This nanobody was designed against a membrane lipoprotein from Vapseptimavirus VAP7.

Target sequence: MKRFILLVTALLASSSYATTDCETVFGHDQLVTMQKAYDYGKPYGLEYSLAAITWKESSAGRHNVRIETFKNTTKVGYSPFHILLRTAMVHEGCETKRCASDIANKLMTNFDYAASHAVLVLQFWQRRHNNNWMKTWQGYNDGYQNSQDGRNYALNIKYKIAYLKQCVRLK

Starting nanobody, with residues numbered straight along the chain: QVQLQESGGGLVQPGGSLRLSCAASGDIFYIASMGWYRQSPGKQRELVATISAFGSTSHVYSVKGRFTISRENAKNAWYLQMNSLKPEDTGVYYCHAYRLDFLHSWGQGTQVTVSS

Here is the predicted structure of the unmutated complex.
């Protein structure tokens, strides 16, 4: 009854074992998603931010719809980036149900369309926060709120970027 | 704070042309999308045309082929070229900016009157 945990994972990790920092195993579909996000972001200097956001938001494209209901308001995020429908509507100048439906469909079916909205959101927070990365990533999550959840989100993005740079040679 | 100022309205005969201009100032980085609305007497304000944050344009059916929205990013301005004007195009035209904080900015309006 000897399954070694040491060389495979920190699953039963005792602090007496050395484990590699690169223990996360991505599926091929997740690597494809993060690579596409990286490629789209590269002209903007957002390649790692976009890749890490897909990992954080949707498990790199595995959970592409997020619905949040708070009191009187329902927020729906679409795509590997969880682009809020209302944000995409603002970007498009859309105020009708017809164009909102068209936008939702494009967010779900066109990766580059969704990535373009993510870039606009990140660029807005970059400008507002004078290119401070932590506040930029925080803004992507919680907007103007400056919440503890938003700060934790930014820390998570920072960790994911470091992991991608060290363990997942995106090209 | 985004300020919008319109110009170019006036009186024109049916079939004539006008070019409306909108100049933006203030916190212009917050502008996501932009457009033109109009309000005829006794009616609600209606959308005429938009430019998305990506630069793509959209026109309502009643003006398609006659009106063209465009922008000049270097001047923080956008325009509505109105050709083949009809009496039904008469109204107050408002330039509009949709902002990344989900707020709207409006110009003061400029009168367009199409009559013989």
């Amino acid at each position: 009854m000897k399954r070694f945990i040491l060389l495979v994972t920190a699953l039963l990790a005792s602090s007496s074992y050395a484990t590699t920092d690169c223990e996360t195993v991505f599926g091929h579909d997740q690597l494809v998603t993060m690579q596409k996000a990286y490629d789209y972001g590269k002209p903007y200097g957002l390649e790692y931010s976009l890749a890490a956001i897909t990992w954080k938001e949707s498990s790199a494209g595995r959970h592409n719809v997020r619905i949040e209901t708070f009191k009187n308001t329902t927020k729906v995020g679409y795509s590997p980036f969880h682009i809020l429908l209302r944000t995409a509507m603002v970007h498009e100048g859309c105020e009708t149900k017809r164009c909102a439906s068209d936008i939702a469909n494009k967010l779900m079916t066109n990766f580059d369309y969704a990535a373009s909205h993510a870039v606009l959101v990140l660029q807005f927070w970059q400008r507002r926060h004078n290119n401070n990365w932590m506040k930029t990533w925080q803004g992507y999550n919680d907007g103007y709120q400056n919440s503890q959840d938003g700060r934790n989100y930014a820390l998570n993005i920072k960790y994911k970027i470091a992991y991608l740079k060290q363990c997942v040679r995106l090209k | 704070q985004v300020q919008l100022q319109e110009s170019g309205g006036g009186l024109v005969q049916p079939g004539g042309s006008l070019r409306l201009s909108c100049a933006a100032s203030g916190d212009i980085f917050y502008i996501a999308s932009m457009g033109w609305y109009r309000q005829s007497p006794g009616k609600q304000r209606e959308l005429v045309a938009t430019i998305s944050a990506f630069g793509s344009t959209s026109h309502v059916y009643s003006v398609k082929g006659r009106f063209t929205i465009s922008r000049e990013n270097a001047k923080n301005a956008w325009y509505l070229q109105m050709n083949s004007l009809k009496p039904e195009d008469t109204g107050v035209y408002y330039c509009h900016a949709y902002r990344l904080d989900f707020l709207h900015s409006w110009g003061q309006g400029t009168q367009v009157t199409v009559s013989s």

Every structure and every effect on binding described here was computed, not measured, and any of them could be mistaken.

The first mutant carried D101E, in CDR3 of the binder. It was predicted to be deleterious compared with the running best, which at this point was the starting nanobody. Asp101 sat against the target's Tyr144, and Glu101 still did. The charge was also unchanged, so the contacts do not explain the loss. The extra length of glutamate may have suited this spot less well. Asp101 was kept.

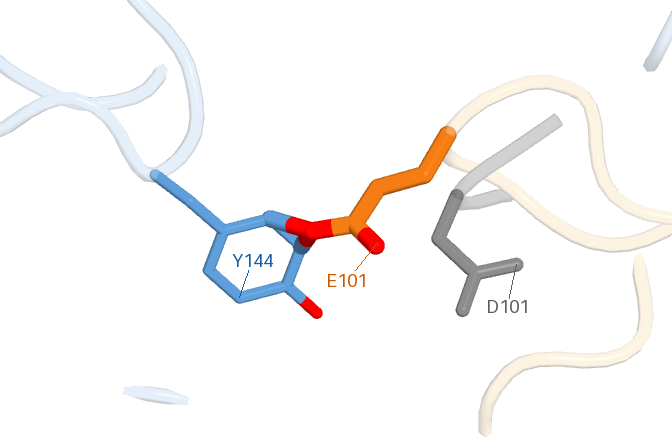
Close-up of D101E beside the target's Tyr144, with the old side chain in gray, the new one in orange and the target's residues in blue. Only one of the repeated predictions is pictured each time, with dashes for its possible hydrogen bonds; the text counts only contacts that most of the models share.

The next mutation was A32L, in CDR1. It was expected to hurt binding badly. Ala32 is a small side chain that rested on the target's Val90 and His91, and Leu32 touched the same two residues. The contact list therefore gives no reason for so large a drop. One possibility is that the bulkier leucine strained its surroundings, but the model does not show this directly. The running best kept Ala32.

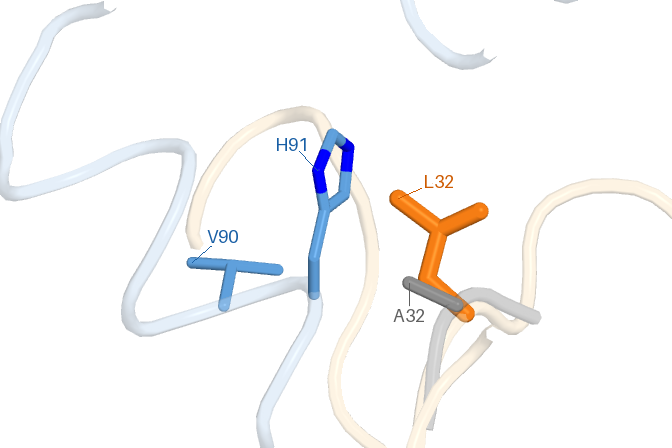
Close-up of A32L, with the target's Val90 and His91.

Position 101 was changed again, this time by D101N. This mutant, too, was predicted to impair binding. Asparagine is close to aspartate in size but has no negative charge, and Asn101 did not hold a steady contact with the target, so the one with Tyr144 was lost. Phe29 in CDR1 picked up a contact with the target's Phe124, which evidently did not make up for it. The loss of charge probably mattered here, though D101E had shown that keeping the charge was not enough. Asp101 stayed.

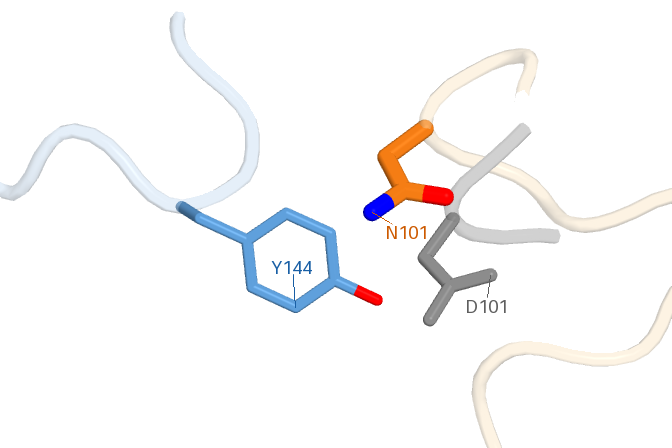
Close-up of D101N, with the target's Tyr144.

A triple mutant combined A53G in CDR2 with D101E and F102R in CDR3. It was predicted to be strongly deleterious, and the model could not place the new side chains reliably. In the running best, Ala53 shared a backbone-to-backbone hydrogen bond with the target's His91 and also touched it, while Phe102 lay against Arg86, Thr87 and Val90. F102R put a positive charge near the target's own Arg86, so repulsion may have contributed. D101E alone had already been unfavorable, but the shares of the other two mutations cannot be separated. None was kept.

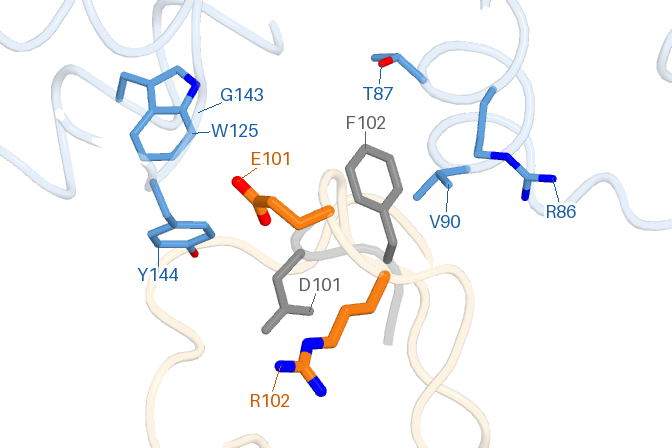
Close-up of F102R and D101E, with the target's Arg86, Thr87, Val90, Trp125, Gly143 and Tyr144.

F54Q changed a single residue in CDR2, and a large loss of binding was predicted. Phe54 had covered the target's Ser116, His117 and Leu120. Gln54 formed a hydrogen bond to Ser116 but kept only the contact with Leu120, and the hydrogen bond between the binder's Tyr30 and the target's Arg128 disappeared as well. The likely reason is that one polar interaction was a poor return for a broad aromatic surface. Phe54 remained in the running best.

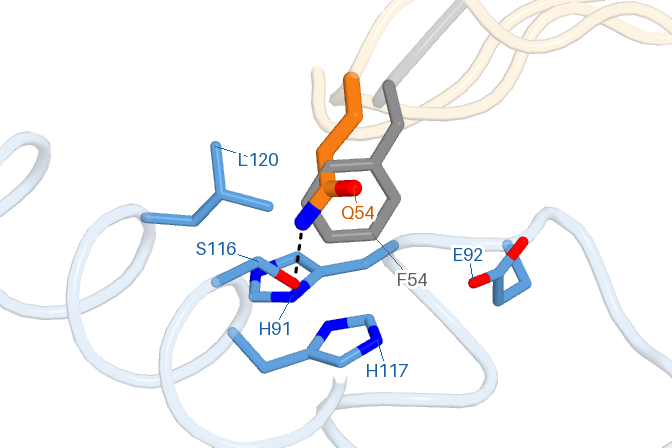
Close-up of F54Q, with the target's His91, Glu92, Ser116, His117 and Leu120.

S33K, in CDR1, was expected to be severely deleterious. The side chain of Ser33 made hydrogen bonds to the backbone of the target's Val90 and Gly93. No dependable position was found for Lys33, so its contacts cannot be described. A long, charged side chain is a poor substitute for a small hydroxyl group, and that is the simplest explanation. Ser33 was retained.

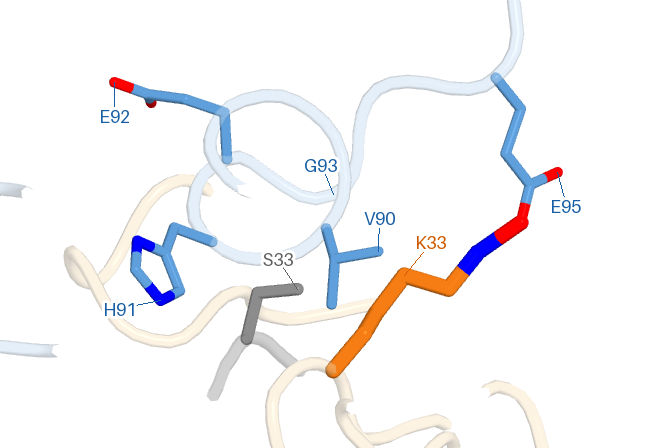
Close-up of S33K, with the target's Val90, His91, Glu92, Gly93 and Glu95.

The following mutant joined F29W and Y30F in CDR1 to F54I in CDR2. It was predicted to impair binding greatly, again without a trustworthy placement of the changed residues. Before the change, Phe29 lay on the target's Arg127, Tyr30 touched Phe124 and hydrogen-bonded to Arg128, and Phe54 covered Ser116, His117 and Leu120. F54I swapped a flat aromatic ring for a smaller aliphatic group, a plausible weakness given the result of F54Q. Still, the three mutations were made together, and the blame cannot be assigned to one of them. The running best was unchanged.

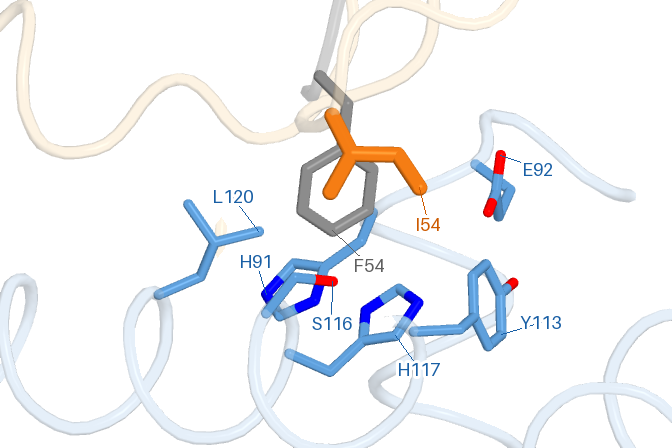
Close-up of F54I, with the target's His91, Glu92, Tyr113, Ser116, His117 and Leu120.

F29W was then combined with S33R in CDR1 and F54Y in CDR2. This mutant was also expected to hurt binding by a wide margin, and its new side chains had no reliable modelled position. S33R, like S33K, replaced the small serine with a long, positively charged residue, which would be expected to disturb the hydrogen bonds to the backbone of Val90 and Gly93. F54Y kept the aromatic ring and added a hydroxyl group, but its own effect, like that of F29W, is hidden by the company it kept. All three mutations were dropped.

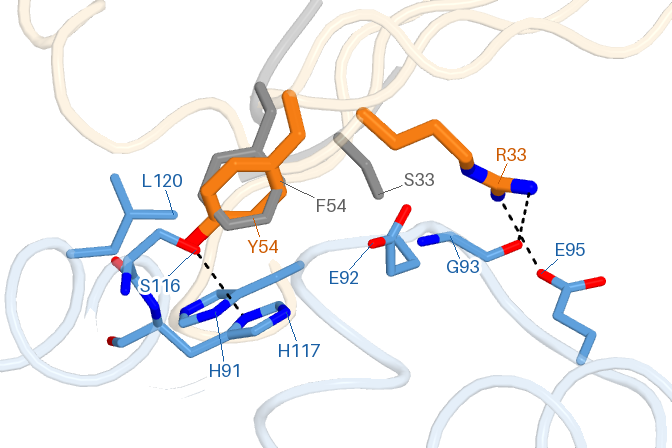
Close-up of F54Y and S33R, with the target's His91, Glu92, Gly93, Glu95, Ser116, His117 and Leu120.

A32Q returned to the CDR1 position where leucine had failed. It was predicted to be neutral, and with no gain to justify it, Ala32 stayed in the running best. Gln32 touched Val90 and His91, just as alanine and leucine had. Glutamine is about as large as leucine but polar, so size alone cannot account for the poor showing of Leu32. Polarity may be what made the larger side chain tolerable.

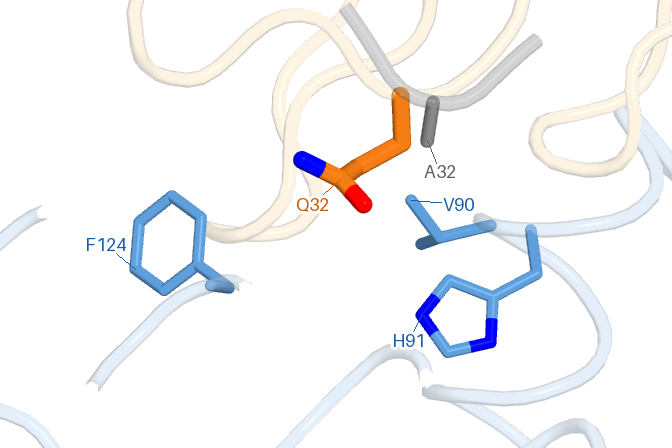
Close-up of A32Q, with the target's Val90, His91 and Phe124.

Y98W, in CDR3, was predicted to improve binding greatly, and it became the running best. Tyr98 had rested on the target's Val90. Trp98 instead lay against Gly93 and Glu95 and formed a hydrogen bond to Glu95, while Phe29 gained a contact with Phe124. Tryptophan offers a larger aromatic surface and can still hydrogen-bond, which probably suited this mixed patch. Trp98 was carried into every mutant that followed.

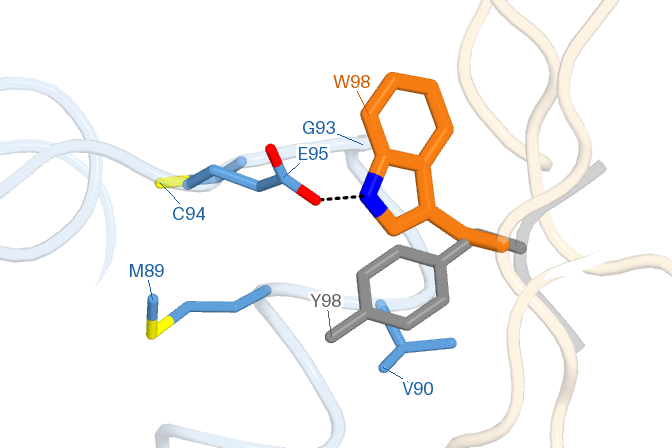
Close-up of Y98W, with the target's Met89, Val90, Gly93, Cys94 and Glu95.

With Trp98 in place, A32G was tested alone. It was expected to hurt binding. Gly32 made only marginal contact with Val90 and His91. Tyr30 gained contact with His91 and hydrogen bonds to His91 and, through its backbone, to Tyr144. Against that, Phe29 lost Phe124 and Arg127, and Ser33 lost its hydrogen bond to the backbone of Gly93. Glycine has no side chain and makes a loop more flexible, which may explain why the neighbors moved. Ala32 was kept.

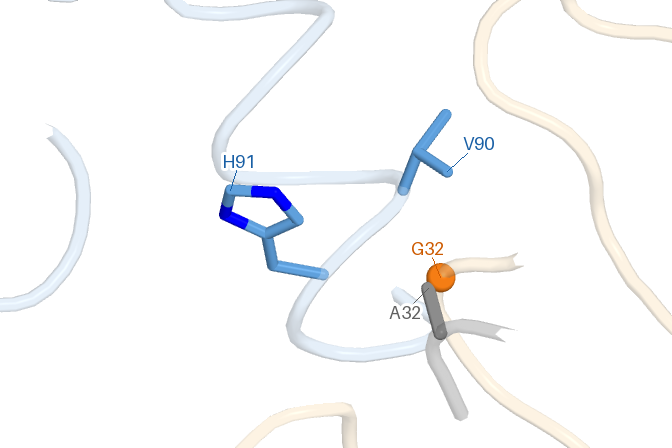
Close-up of A32G, with the target's Val90 and His91.

A32G came back alongside two CDR3 mutations, L100Y and F102Y. The combination was predicted to be strongly deleterious, and the altered residues could not be placed with confidence. In the running best, Leu100 touched the target's Phe124, and Phe102 lay on Arg86 and Val90. A32G had been unfavorable by itself, so it probably contributed, but the loss was larger this time, and the roles of L100Y and F102Y remain unresolved. None of the three was adopted.

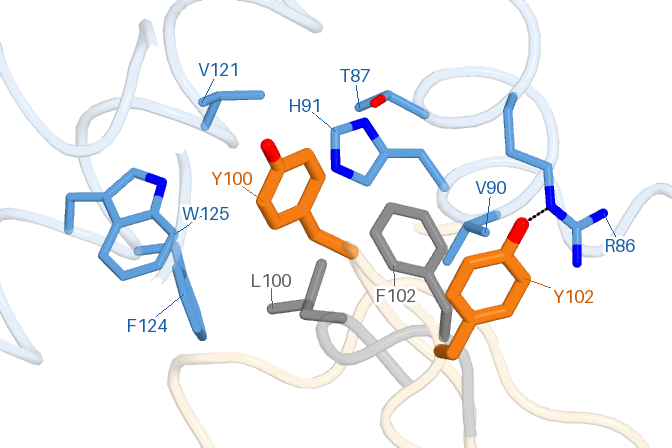
Close-up of L100Y and F102Y, with the target's Arg86, Thr87, Val90, His91, Val121, Phe124 and Trp125.

Another triple mutant paired Y30F in CDR1 with L100F and F102Y in CDR3. It was predicted to be beneficial, and all three mutations entered the running best. Phe30 kept the contact with Phe124. Phe100 touched His91 as well as Phe124, where Leu100 had reached only the latter. Tyr102 stayed on Arg86 and Val90 and added a hydrogen bond to Thr87, and Trp98 regained contact with Val90. Greater aromatic surface at position 100 and the new polar contact at 102 are reasonable explanations, but the gain belongs to the set.

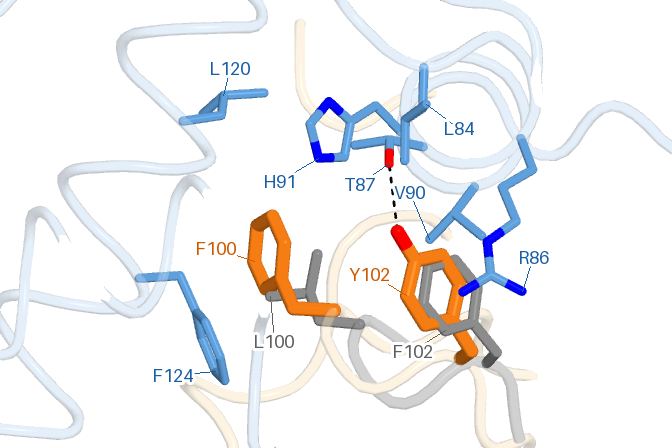
Close-up of F102Y and L100F, with the target's Leu84, Arg86, Thr87, Val90, His91, Leu120 and Phe124.

W98G removed the CDR3 tryptophan's side chain, and a very large loss of binding was predicted. Gly98 kept only a trace of contact with Val90 and lost Gly93, Glu95 and the hydrogen bond. Other contacts went too: Ala32 with Val90, Asp101 with Tyr144, and the hydrogen bond from the framework residue Tyr37 to Glu95. A new hydrogen bond from His104 to Glu95 and a contact between Tyr102 and Thr87 did not compensate. The loss of a large aromatic group is the natural explanation. Trp98 stayed.

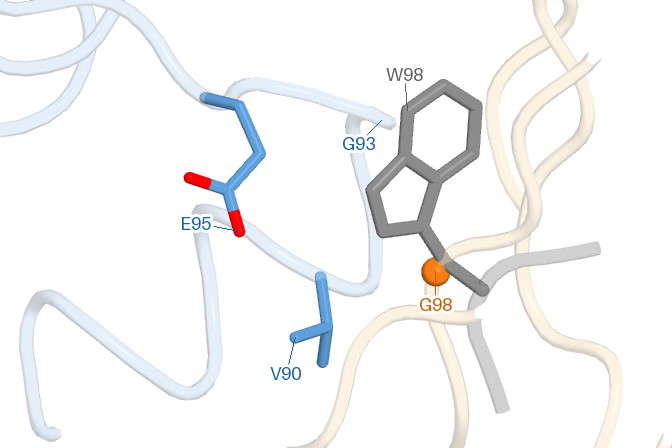
Close-up of W98G, with the target's Val90, Gly93 and Glu95.

Another mutant combined F54S in CDR2 with D101F and Y102Q in CDR3. It was expected to be strongly deleterious, and none of the new side chains had a reliable position. The residues they replaced had covered Ser116, His117 and Leu120 (Phe54), touched Tyr144 (Asp101), and combined contact with Arg86 and Val90 with a hydrogen bond to Thr87 (Tyr102). F54S and Y102Q both removed aromatic rings, a likely handicap, although the individual effects cannot be separated. The running best was left as it was.

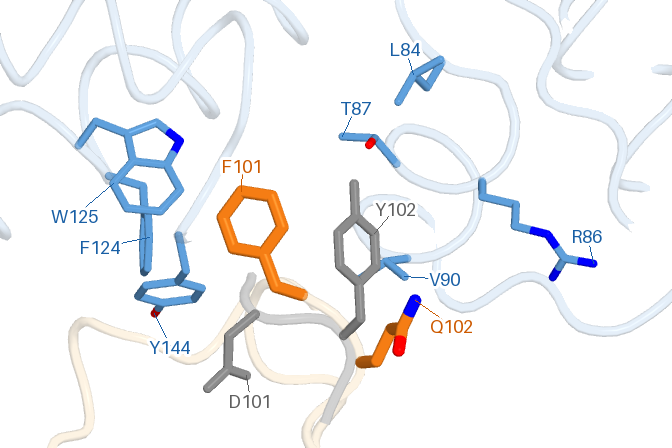
Close-up of Y102Q and D101F, with the target's Leu84, Arg86, Thr87, Val90, Phe124, Trp125 and Tyr144.

The overall best design was therefore the starting nanobody with Y30F, Y98W, L100F and F102Y, and it was predicted to bind far better than the start.

Final nanobody: QVQLQESGGGLVQPGGSLRLSCAASGDIFFIASMGWYRQSPGKQRELVATISAFGSTSHVYSVKGRFTISRENAKNAWYLQMNSLKPEDTGVYYCHAWRFDYLHSWGQGTQVTVSS

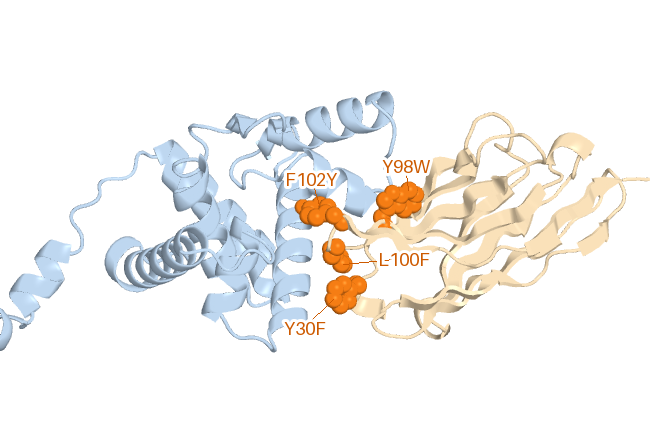
The whole final complex, with the target in pale blue, the binder in pale orange and the side chains that differ from the start shown as orange spheres.

The predictions favor a binder that meets this target with well-placed aromatic residues and a few precise polar contacts. Position 98 had the clearest effect: tryptophan, against Val90, Gly93 and Glu95, was favored over tyrosine and far over glycine. Position 54 appears to need phenylalanine over Ser116, His117 and Leu120. Glutamine failed there alone, while isoleucine, tyrosine and serine were tried only in failed combinations. Phenylalanine at 30 and 100 and tyrosine at 102 worked as a set near Phe124, His91, Arg86 and Thr87, so their separate merits are unknown.

Position 33 favors a small serine that can hydrogen-bond to the target's backbone, and long, positively charged replacements are best avoided. At position 32, alanine and glutamine were equivalent, while glycine and especially leucine were unfavorable. Aspartate is the safest choice at 101, beside Tyr144, since both close relatives were predicted to be worse. Arginine at 102, near Arg86, looks risky, though it was never tested alone.